# Redesigning a minibinder for a bacterial nucleotidyl transferase domain

The target is a bacterial polymerase nucleotidyl transferase domain-containing protein.

Target sequence: MSSVLQRRKAQQAELIALGRQFAERAKAALGAVTVWVYGSVARGDFNVWSDVDVLLVAARLPEDPLERFRLLIHLAPPGVEPKGYTEAEFRRFLQQRKAQVLAMLRPRILLVDDLHLEAQLSKAMDARP

Starting minibinder: MLEKIFEVFKEIPEKMPEEKSPKYILARKLYKSYEKLKGTSDFPEFLKESSADIAEFLKDITI

Computed backbone of the complex, before any changes:
């Protein structure tokens, strides 16, 4: 593996580690969670300035979008851009095959899956034309 | 509603370089302008000029 590829792999691992830190904080604050990295870090086309896009699913989150966002950014380490759905919302989005959600998570990196959502997401991805 | 939105903008960390998250960069910029202009005669025009950016931010965090 070239030294450029080794540095890229190390950089990606550091960014993923920020996502794991968010996941640990979310789990401590919210209990059972499912967390993915998505966006440029998941695709591998990040640069040194890229945010780590992270999707959190939890049983309960504030219904108000501003309060939800406030909670999520409080949990996020620097460089992590969080987004969150409740388990009910996420399962509904998969049932409806919501294109925005499926596109966002292709590709994705699973960090934790307490809610057992990865299999359901994978099934929804495979059902697409 | 406006005060709550700008409280959220204040709370976004300023530790990222300007090119990282365009929406976070924009939110921090809007907070700085809000803080400078609130209570001044320029505030109504600031709100008018900022309304599209605020709406876009809210849309982005909702989906």
């Amino acid at each position: 593996m070239s030294s450029v590829l080794q540095r890229r792999k190390a950089q990606q691992a550091e960014l993923i580690a920020l996502g794991r830190q968010f996941a640990e904080r979310a789990k401590a604050a919210l209990g059972a969670v499912t967390v993915w990295v998505y966006g440029s870090v998941a695709r591998g086309d990040f640069n040194v300035w890229s945010d780590v896009d992270v999707l959190l699913v939890a049983a309960r989150l504030p219904e108000d979008p501003l309060e939800r966002f406030r909670l999520l950014i409080h949990l996020a380490p620097p460089g992590v851009e969080p987004k969150g759905y409740t388990e009910a919302e996420f399962r509904r989005f998969l049932q409806q095959r919501k294109a925005q959600v499926l596109a966002m998570l292709r590709p994705r990196i699973l960090l934790v899956d307490d809610l057992h959502l990865e299999a359901q997401l994978s099934k929804a991805m495979d059902a697409r034309p | 509603m406006l005060e709550k939105i700008f409280e959220v903008f204040k709370e976004i960390p300023e530790k990222m370089p300007e090119e990282k998250s365009p929406k976070y960069i924009l939110a921090r910029k809007l907070y700085k302008s809000y803080e400078k202009l609130k209570g001044t005669s320029d505030f109504p025009e600031f709100l008018k000029e900022s309304s599209a950016d605020i709406a876009e931010f809210l849309k982005d965090i909702t989906i």

Every structure and binding outcome here comes from prediction rather than measurement.

## Trial 1: V8W+P17I+K20F

V8W+P17I+K20F is a large setback for predicted binding. In the starting binder, Val8 on the first helix rests against the target's Leu66 and Phe69. In the following loop, Lys20 lies against the target's Trp49, while Pro17 has no steady partner. The variant finds no reliable placement, perhaps because tryptophan is too bulky for valine's spot, and the starting design stays.

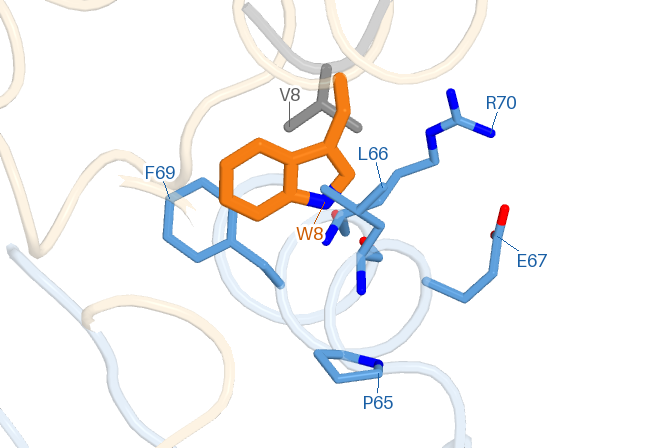
V8W overlaid on the earlier pose, with the old side chain gray, the new one orange, and target residues including Leu66, Phe69 and Arg70 blue. These views use one predicted model apiece and draw its polar contacts as dashes; the text counts only contacts that most of the models share.

## Trial 2: E19S+I63Q

E19S+I63Q brings a gain in predicted complex formation. Binder loop residue 19 trades contact with the target's Trp49 for a hydrogen bond to Asp51, plausibly because neutral serine suits an acidic neighbor better than glutamate does. At the binder's tail, Gln63 loses isoleucine's contact with target Lys98 but retains the backbone hydrogen bond to Lys83. Both changes carry forward.

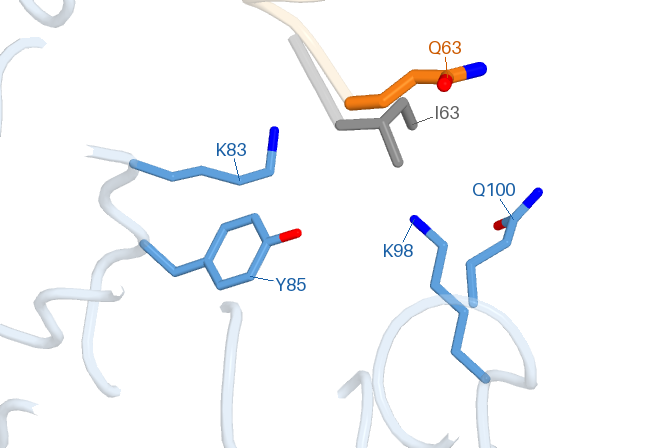
I63Q beside the target's Lys83, Tyr85 and Lys98.

## Trial 3: I5F+M16A

I5F+M16A weakens predicted binding. On the binder's first helix, Phe5 presses against target Leu66, which isoleucine only grazed. However, Ala16 in the loop gives up methionine's contact with target Val80, and the binder's Tyr24 and Leu58 lose their packing against target Glu81 and Leu66. These losses may outweigh the contacts gained, and the pair is dropped.

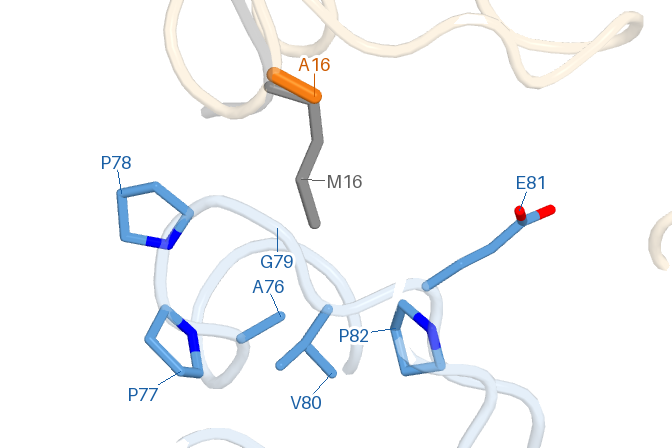
M16A beside the target segment from Ala76 to Pro82.

## Trial 4: V8T+L58R+I61N

The V8T+L58R+I61N variant is predicted to bind far less strongly than the best design so far. The binder's Val8 and its third-helix residues Leu58 and Ile61 had all met target Leu66, with Val8 and Ile61 also covering Phe69. No convincing complex remains, and the changes are discarded. A likely reason is that polar and charged groups are costly to pull out of water onto a greasy surface.

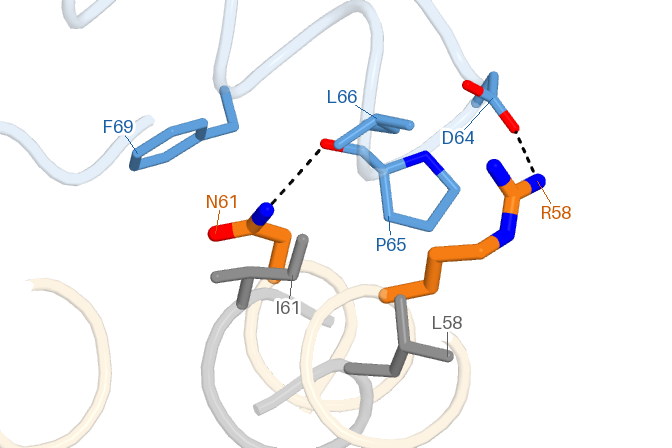
I61N and L58R near the target's Pro65, Leu66 and Phe69.

## Trial 5: M16F+K23L+S33L

M16F+K23L+S33L is classed as sharply reducing predicted affinity, and is not kept. The binder's Met16 had touched target Val80. On its second helix, Lys23 formed a salt bridge with target Glu81, while Ser33 had no steady contact. Leucine cannot make that bridge and phenylalanine may crowd the loop, but without a dependable pose the cause stays uncertain.

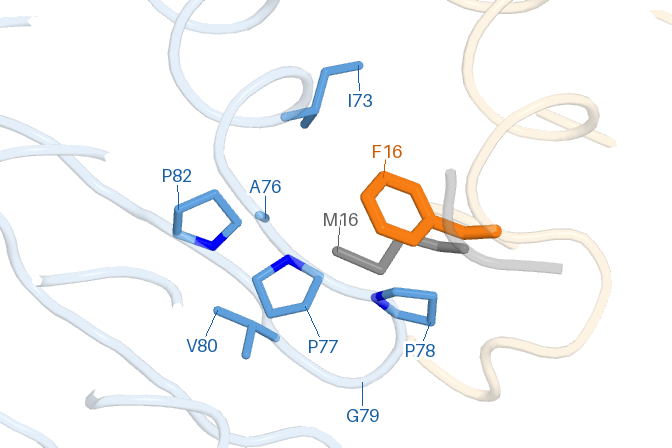
M16F near the target's Ile73, Ala76 and Val80.

## Trial 6: S33E+D42E+T62S

When S33E+D42E+T62S is modeled, the complex is essentially unaffected. Binder positions 33 and 42, on the second and third helices, have no steady target contact before or after. Ser62, at the end of the third helix, meets target Pro65 as threonine did, so the missing methyl group seems dispensable. The best design so far is unchanged.

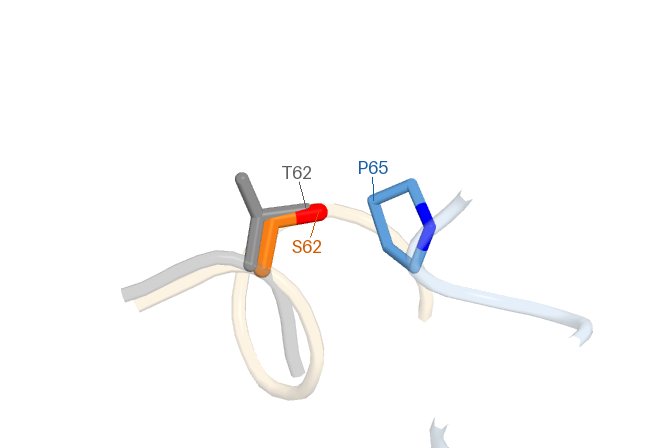
T62S beside the target's Pro65.

## Trial 7: Y24F+E49K

Y24F+E49K amounts to a neutral change in predicted binding, and is not adopted. On the binder's second helix, Phe24 keeps tyrosine's contacts with target Phe69 and Glu81, suggesting that the ring matters more than the hydroxyl. Binder position 49 remains without a partner. A new backbone hydrogen bond from Gln63 to target Tyr85 brings no evident benefit.

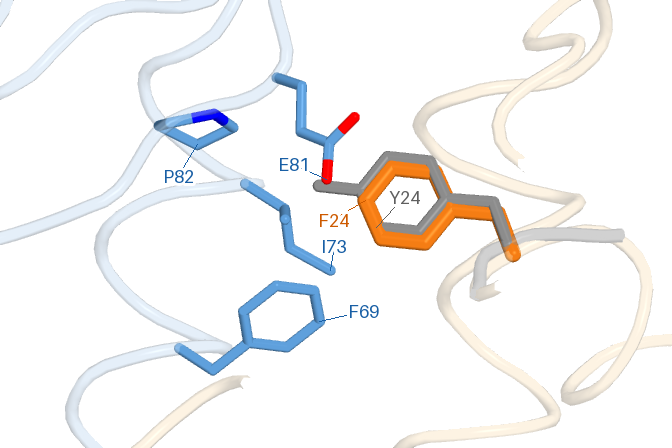
Y24F among the target's Phe69, Ile73 and Glu81.

## Trial 8: V8W+E11R

V8W+E11R causes a large loss in predicted complex formation. The binder's Val8 had nestled among target Leu66, Phe69 and Arg70, while Glu11, a helical turn away, formed a salt bridge with that arginine. Tryptophan may overfill the site, and the new arginine would set one positive charge against another. The variant has no credible pose and is dropped.

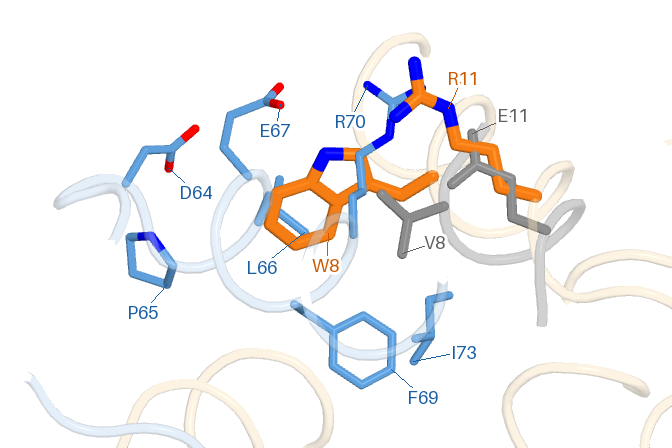
V8W and E11R overlaid on the earlier pose, near the target's Leu66, Phe69 and Arg70.

## Trial 9: K15L+Y24W

The predicted effect of K15L+Y24W is to weaken binding. At the end of the binder's first helix, Leu15 touches target Ile73 and His74, as lysine did. Trp24 still reaches target Glu81 but no longer meets Phe69. The larger ring may fit poorly there, though the changes are not tested separately. Neither is kept.

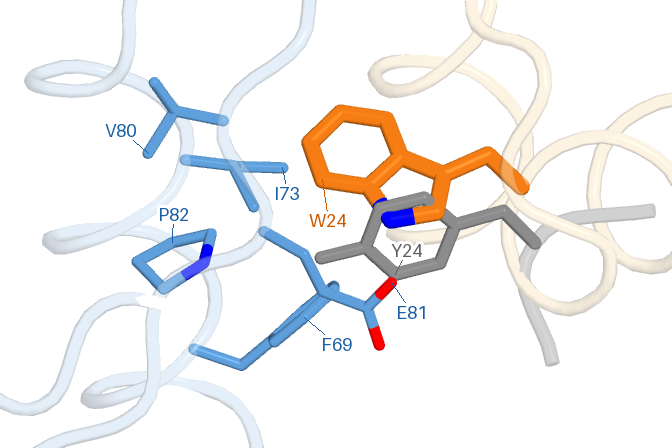
Y24W near the target's Phe69, Ile73 and Glu81.

## Trial 10: V8A+E11K+S21P

The V8A+E11K+S21P variant is expected to bind much more weakly than the best design so far. Ala8 offers less surface to target Leu66 and Phe69, Lys11 reverses the charge facing target Arg70, and Pro21 in the loop lacks the hydroxyl that serine could offer target Glu81. Any of these could explain why the binder no longer docks reliably, and all are discarded.

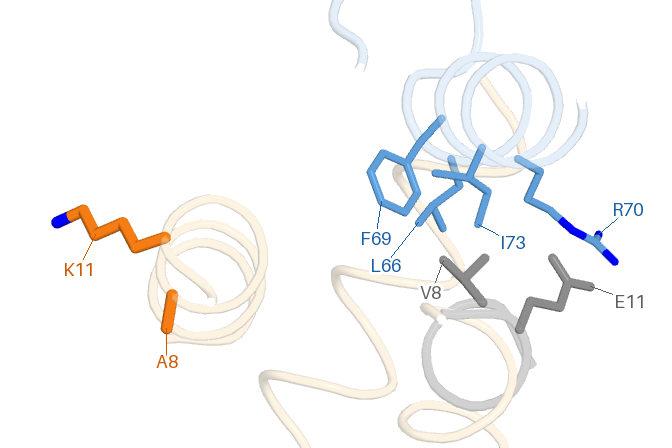
V8A and E11K overlaid on the earlier pose, beside the target's Leu66, Phe69 and Arg70.

## Trial 11: E11K+K23E

E11K+K23E rates as strongly affinity-reducing in the prediction. The binder's Glu11 had paired with target Arg70, and its Lys23 with target Glu81. The swap preserves net charge yet leaves no trustworthy pose, suggesting that the placement of each charge matters: both attractions would become repulsions. The original charges stay.

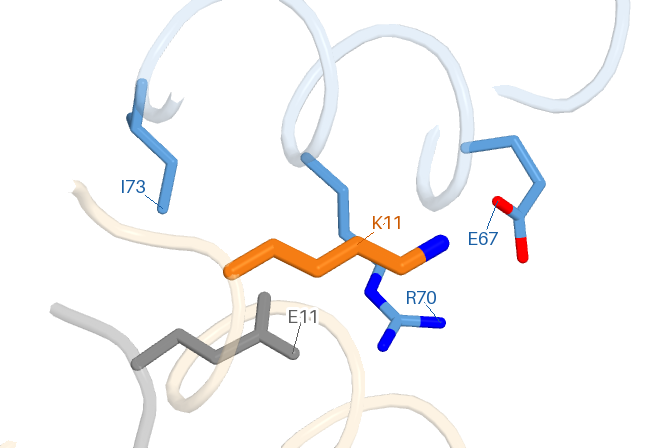
E11K overlaid on the earlier pose, near the target's Glu67, Arg70 and Ile73.

## Trial 12: I12V+K15V+K20R

I12V+K15V+K20R is a predicted improvement. Each position keeps its target partners: Phe69 for Val12, Ile73 and His74 for Val15, and Trp49 for Arg20. Elsewhere, the binder's Glu7 gains a salt bridge to target Arg70, Glu11 leans against that arginine, and Tyr24 reaches target Ile73. The compact valines may let the first helix settle closer, while arginine's flat end generally suits aromatic rings. All three carry forward.

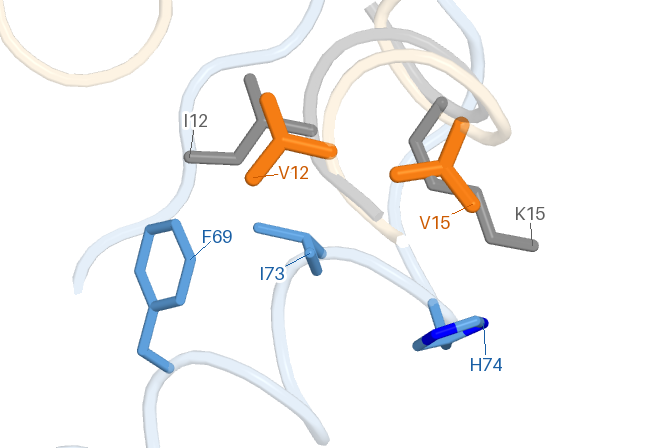
K15V and I12V facing the target's Phe69, Ile73 and His74.

## Trial 13: F9A+V15K+Y24F

The consequence of F9A+V15K+Y24F is a large loss in predicted binding. The binder's Lys15 replaces valine's packing against target Ile73 and His74 with a hydrogen bond to His74, while Phe24 keeps tyrosine's partners. Position 9 has no steady target contact either way, so alanine may instead undermine the binder's own fold. The set is rejected.

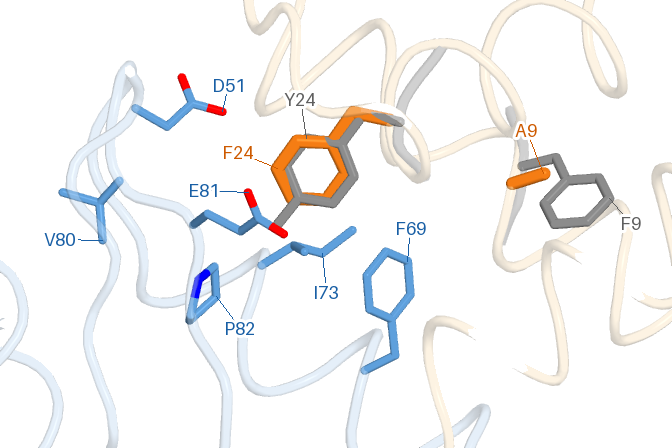
Y24F and F9A, with target residues including Phe69, Ile73 and Glu81.

## Trial 14: V15K+P17G

V15K+P17G is predicted to weaken binding, and is dropped. The binder's Lys15 retains target Ile73 but loses His74. The bridge from Glu7 to target Arg70 also disappears, as do the contacts of Ile5 and Met16 with target Leu66 and Ala76. Gly17, like proline, has no steady partner, but it may loosen the loop while lysine disturbs the helix's fit.

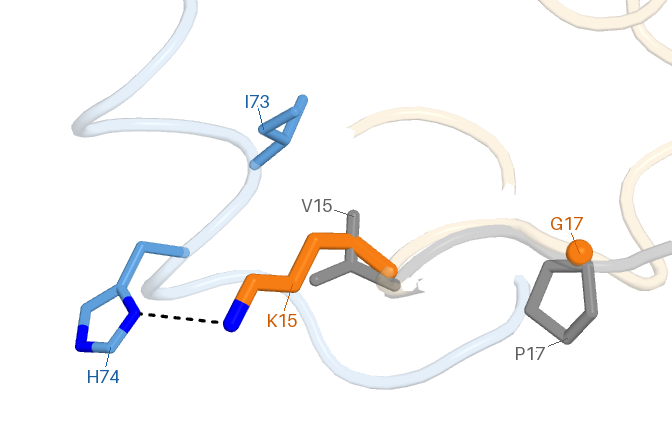
V15K and P17G, with the target's Ile73 and His74.

## Trial 15: E7L+R20K

The E7L+R20K variant is predicted to bind less strongly than the best design so far. Leu7 forfeits the salt bridge to target Arg70. Lys20 only brushes target Trp49 and Asp51, whereas arginine lay against the tryptophan. The binder's Asp60 also sits close to the similarly charged target Glu81. Each could contribute, and Glu7 and Arg20 stay.

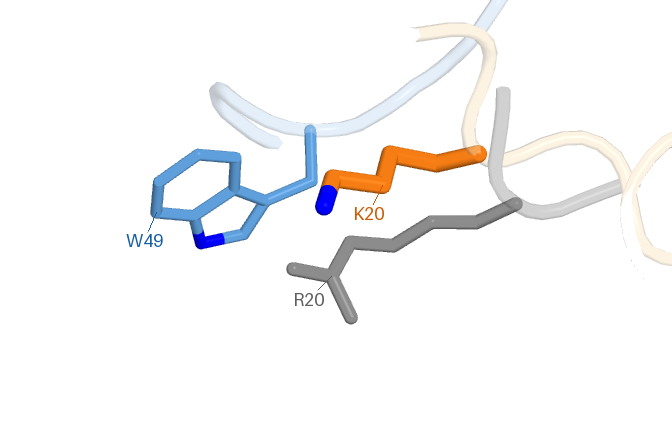
R20K beside the target's Trp49.

## Trial 16: T62V+Q63E

T62V+Q63E is classed as lowering predicted affinity. The binder's Val62 still meets target Pro65, and Glu63 preserves the backbone hydrogen bonds to target Lys83 and Tyr85. The contacts do not explain the decline, and neither change is kept.

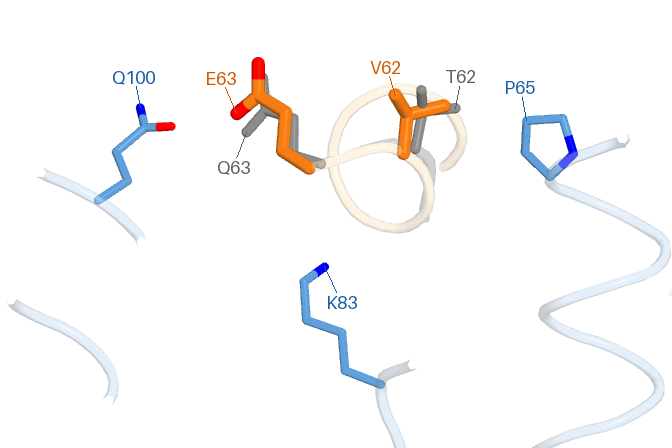
Q63E and T62V near the target's Pro65, Lys83 and Gln100.

## Trial 17: Y24F+T62S

When Y24F+T62S is modeled, the complex is stabilized. The binder's Phe24 keeps target Phe69, Ile73 and Glu81, and Ser62 keeps target Pro65, so the contacts offer no clear explanation. Each change appeared earlier in a neutral trial, suggesting that the benefit depends on their pairing or on the surrounding sequence. Both carry forward.

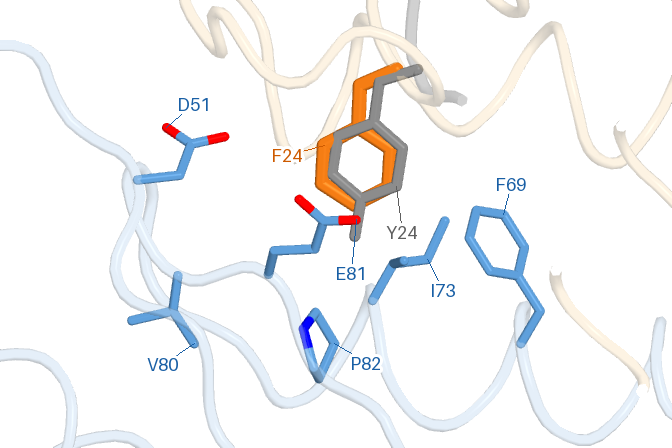
Y24F among the target's Phe69, Ile73, Val80 and Glu81.

## Trial 18: E11I+F57Y

E11I+F57Y is a major predicted setback. The binder's Glu11 had bridged to target Arg70 and hydrogen-bonded to His74, and isoleucine's side chain can do neither. On the third helix, Tyr57 adds a hydroxyl where phenylalanine met target Phe69. Either change might account for the lack of a reliable pose, and both are discarded.

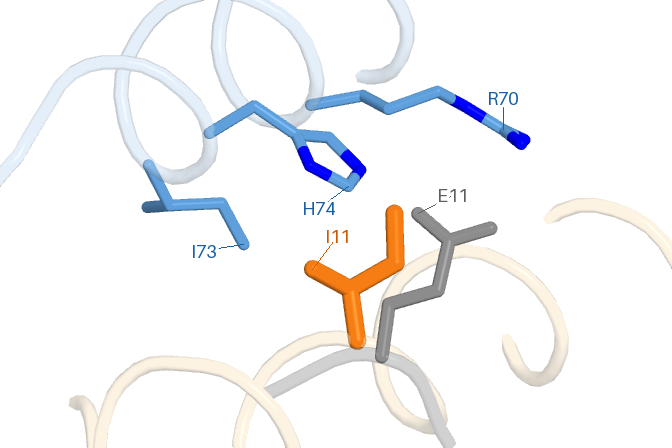
E11I near the target's Arg70, Ile73 and His74.

## The final design

The best design overall comes from trial 17 and is predicted to bind far better than the start. It carries I12V+K15V+E19S+K20R+Y24F+T62S+I63Q.

Final sequence: MLEKIFEVFKEVPEVMPESRSPKFILARKLYKSYEKLKGTSDFPEFLKESSADIAEFLKDISQ

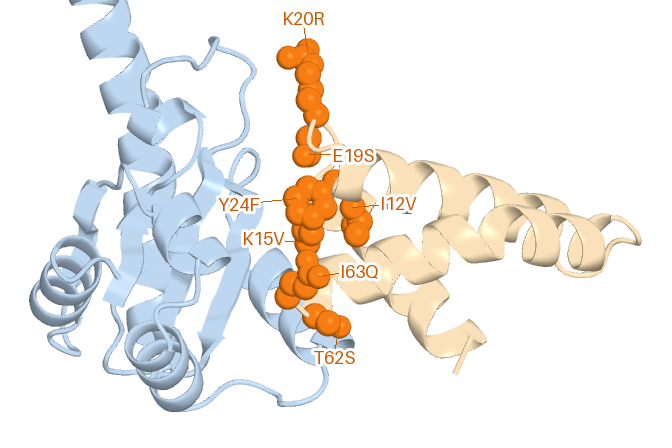
The final complex, with the target pale blue, the binder pale orange and the changed side chains as orange spheres.

## What this target wants from a binder

The predictions favor a closely fitted nonpolar face over the target's Pro65, Leu66, Phe69 and Ile73. The binder supplies valines at 8, 12 and 15, isoleucines at 5 and 61, and phenylalanines at 24 and 57.

Around that face, they favor matched charges: binder Glu11 with target Arg70, Lys23 with target Glu81, and Lys4 with target Glu67. The preferred loop has Arg20 against target Trp49, and small polar serines at 19 and 21 bonding to target Asp51, the latter also to Glu81. At the tail, Ser62 meets target Pro65, and Gln63 makes backbone hydrogen bonds to target Lys83 and Tyr85.

Because the changes came in groups, individual preferences remain inferences. Still, every variant that replaces the binder's Val8, Glu11 or Lys23 fares far worse. The predictions also argue against tryptophan at 24, a return to lysine at 15, polar residues at 58 and 61, and shrinking Phe9, which may support the interface from within the binder.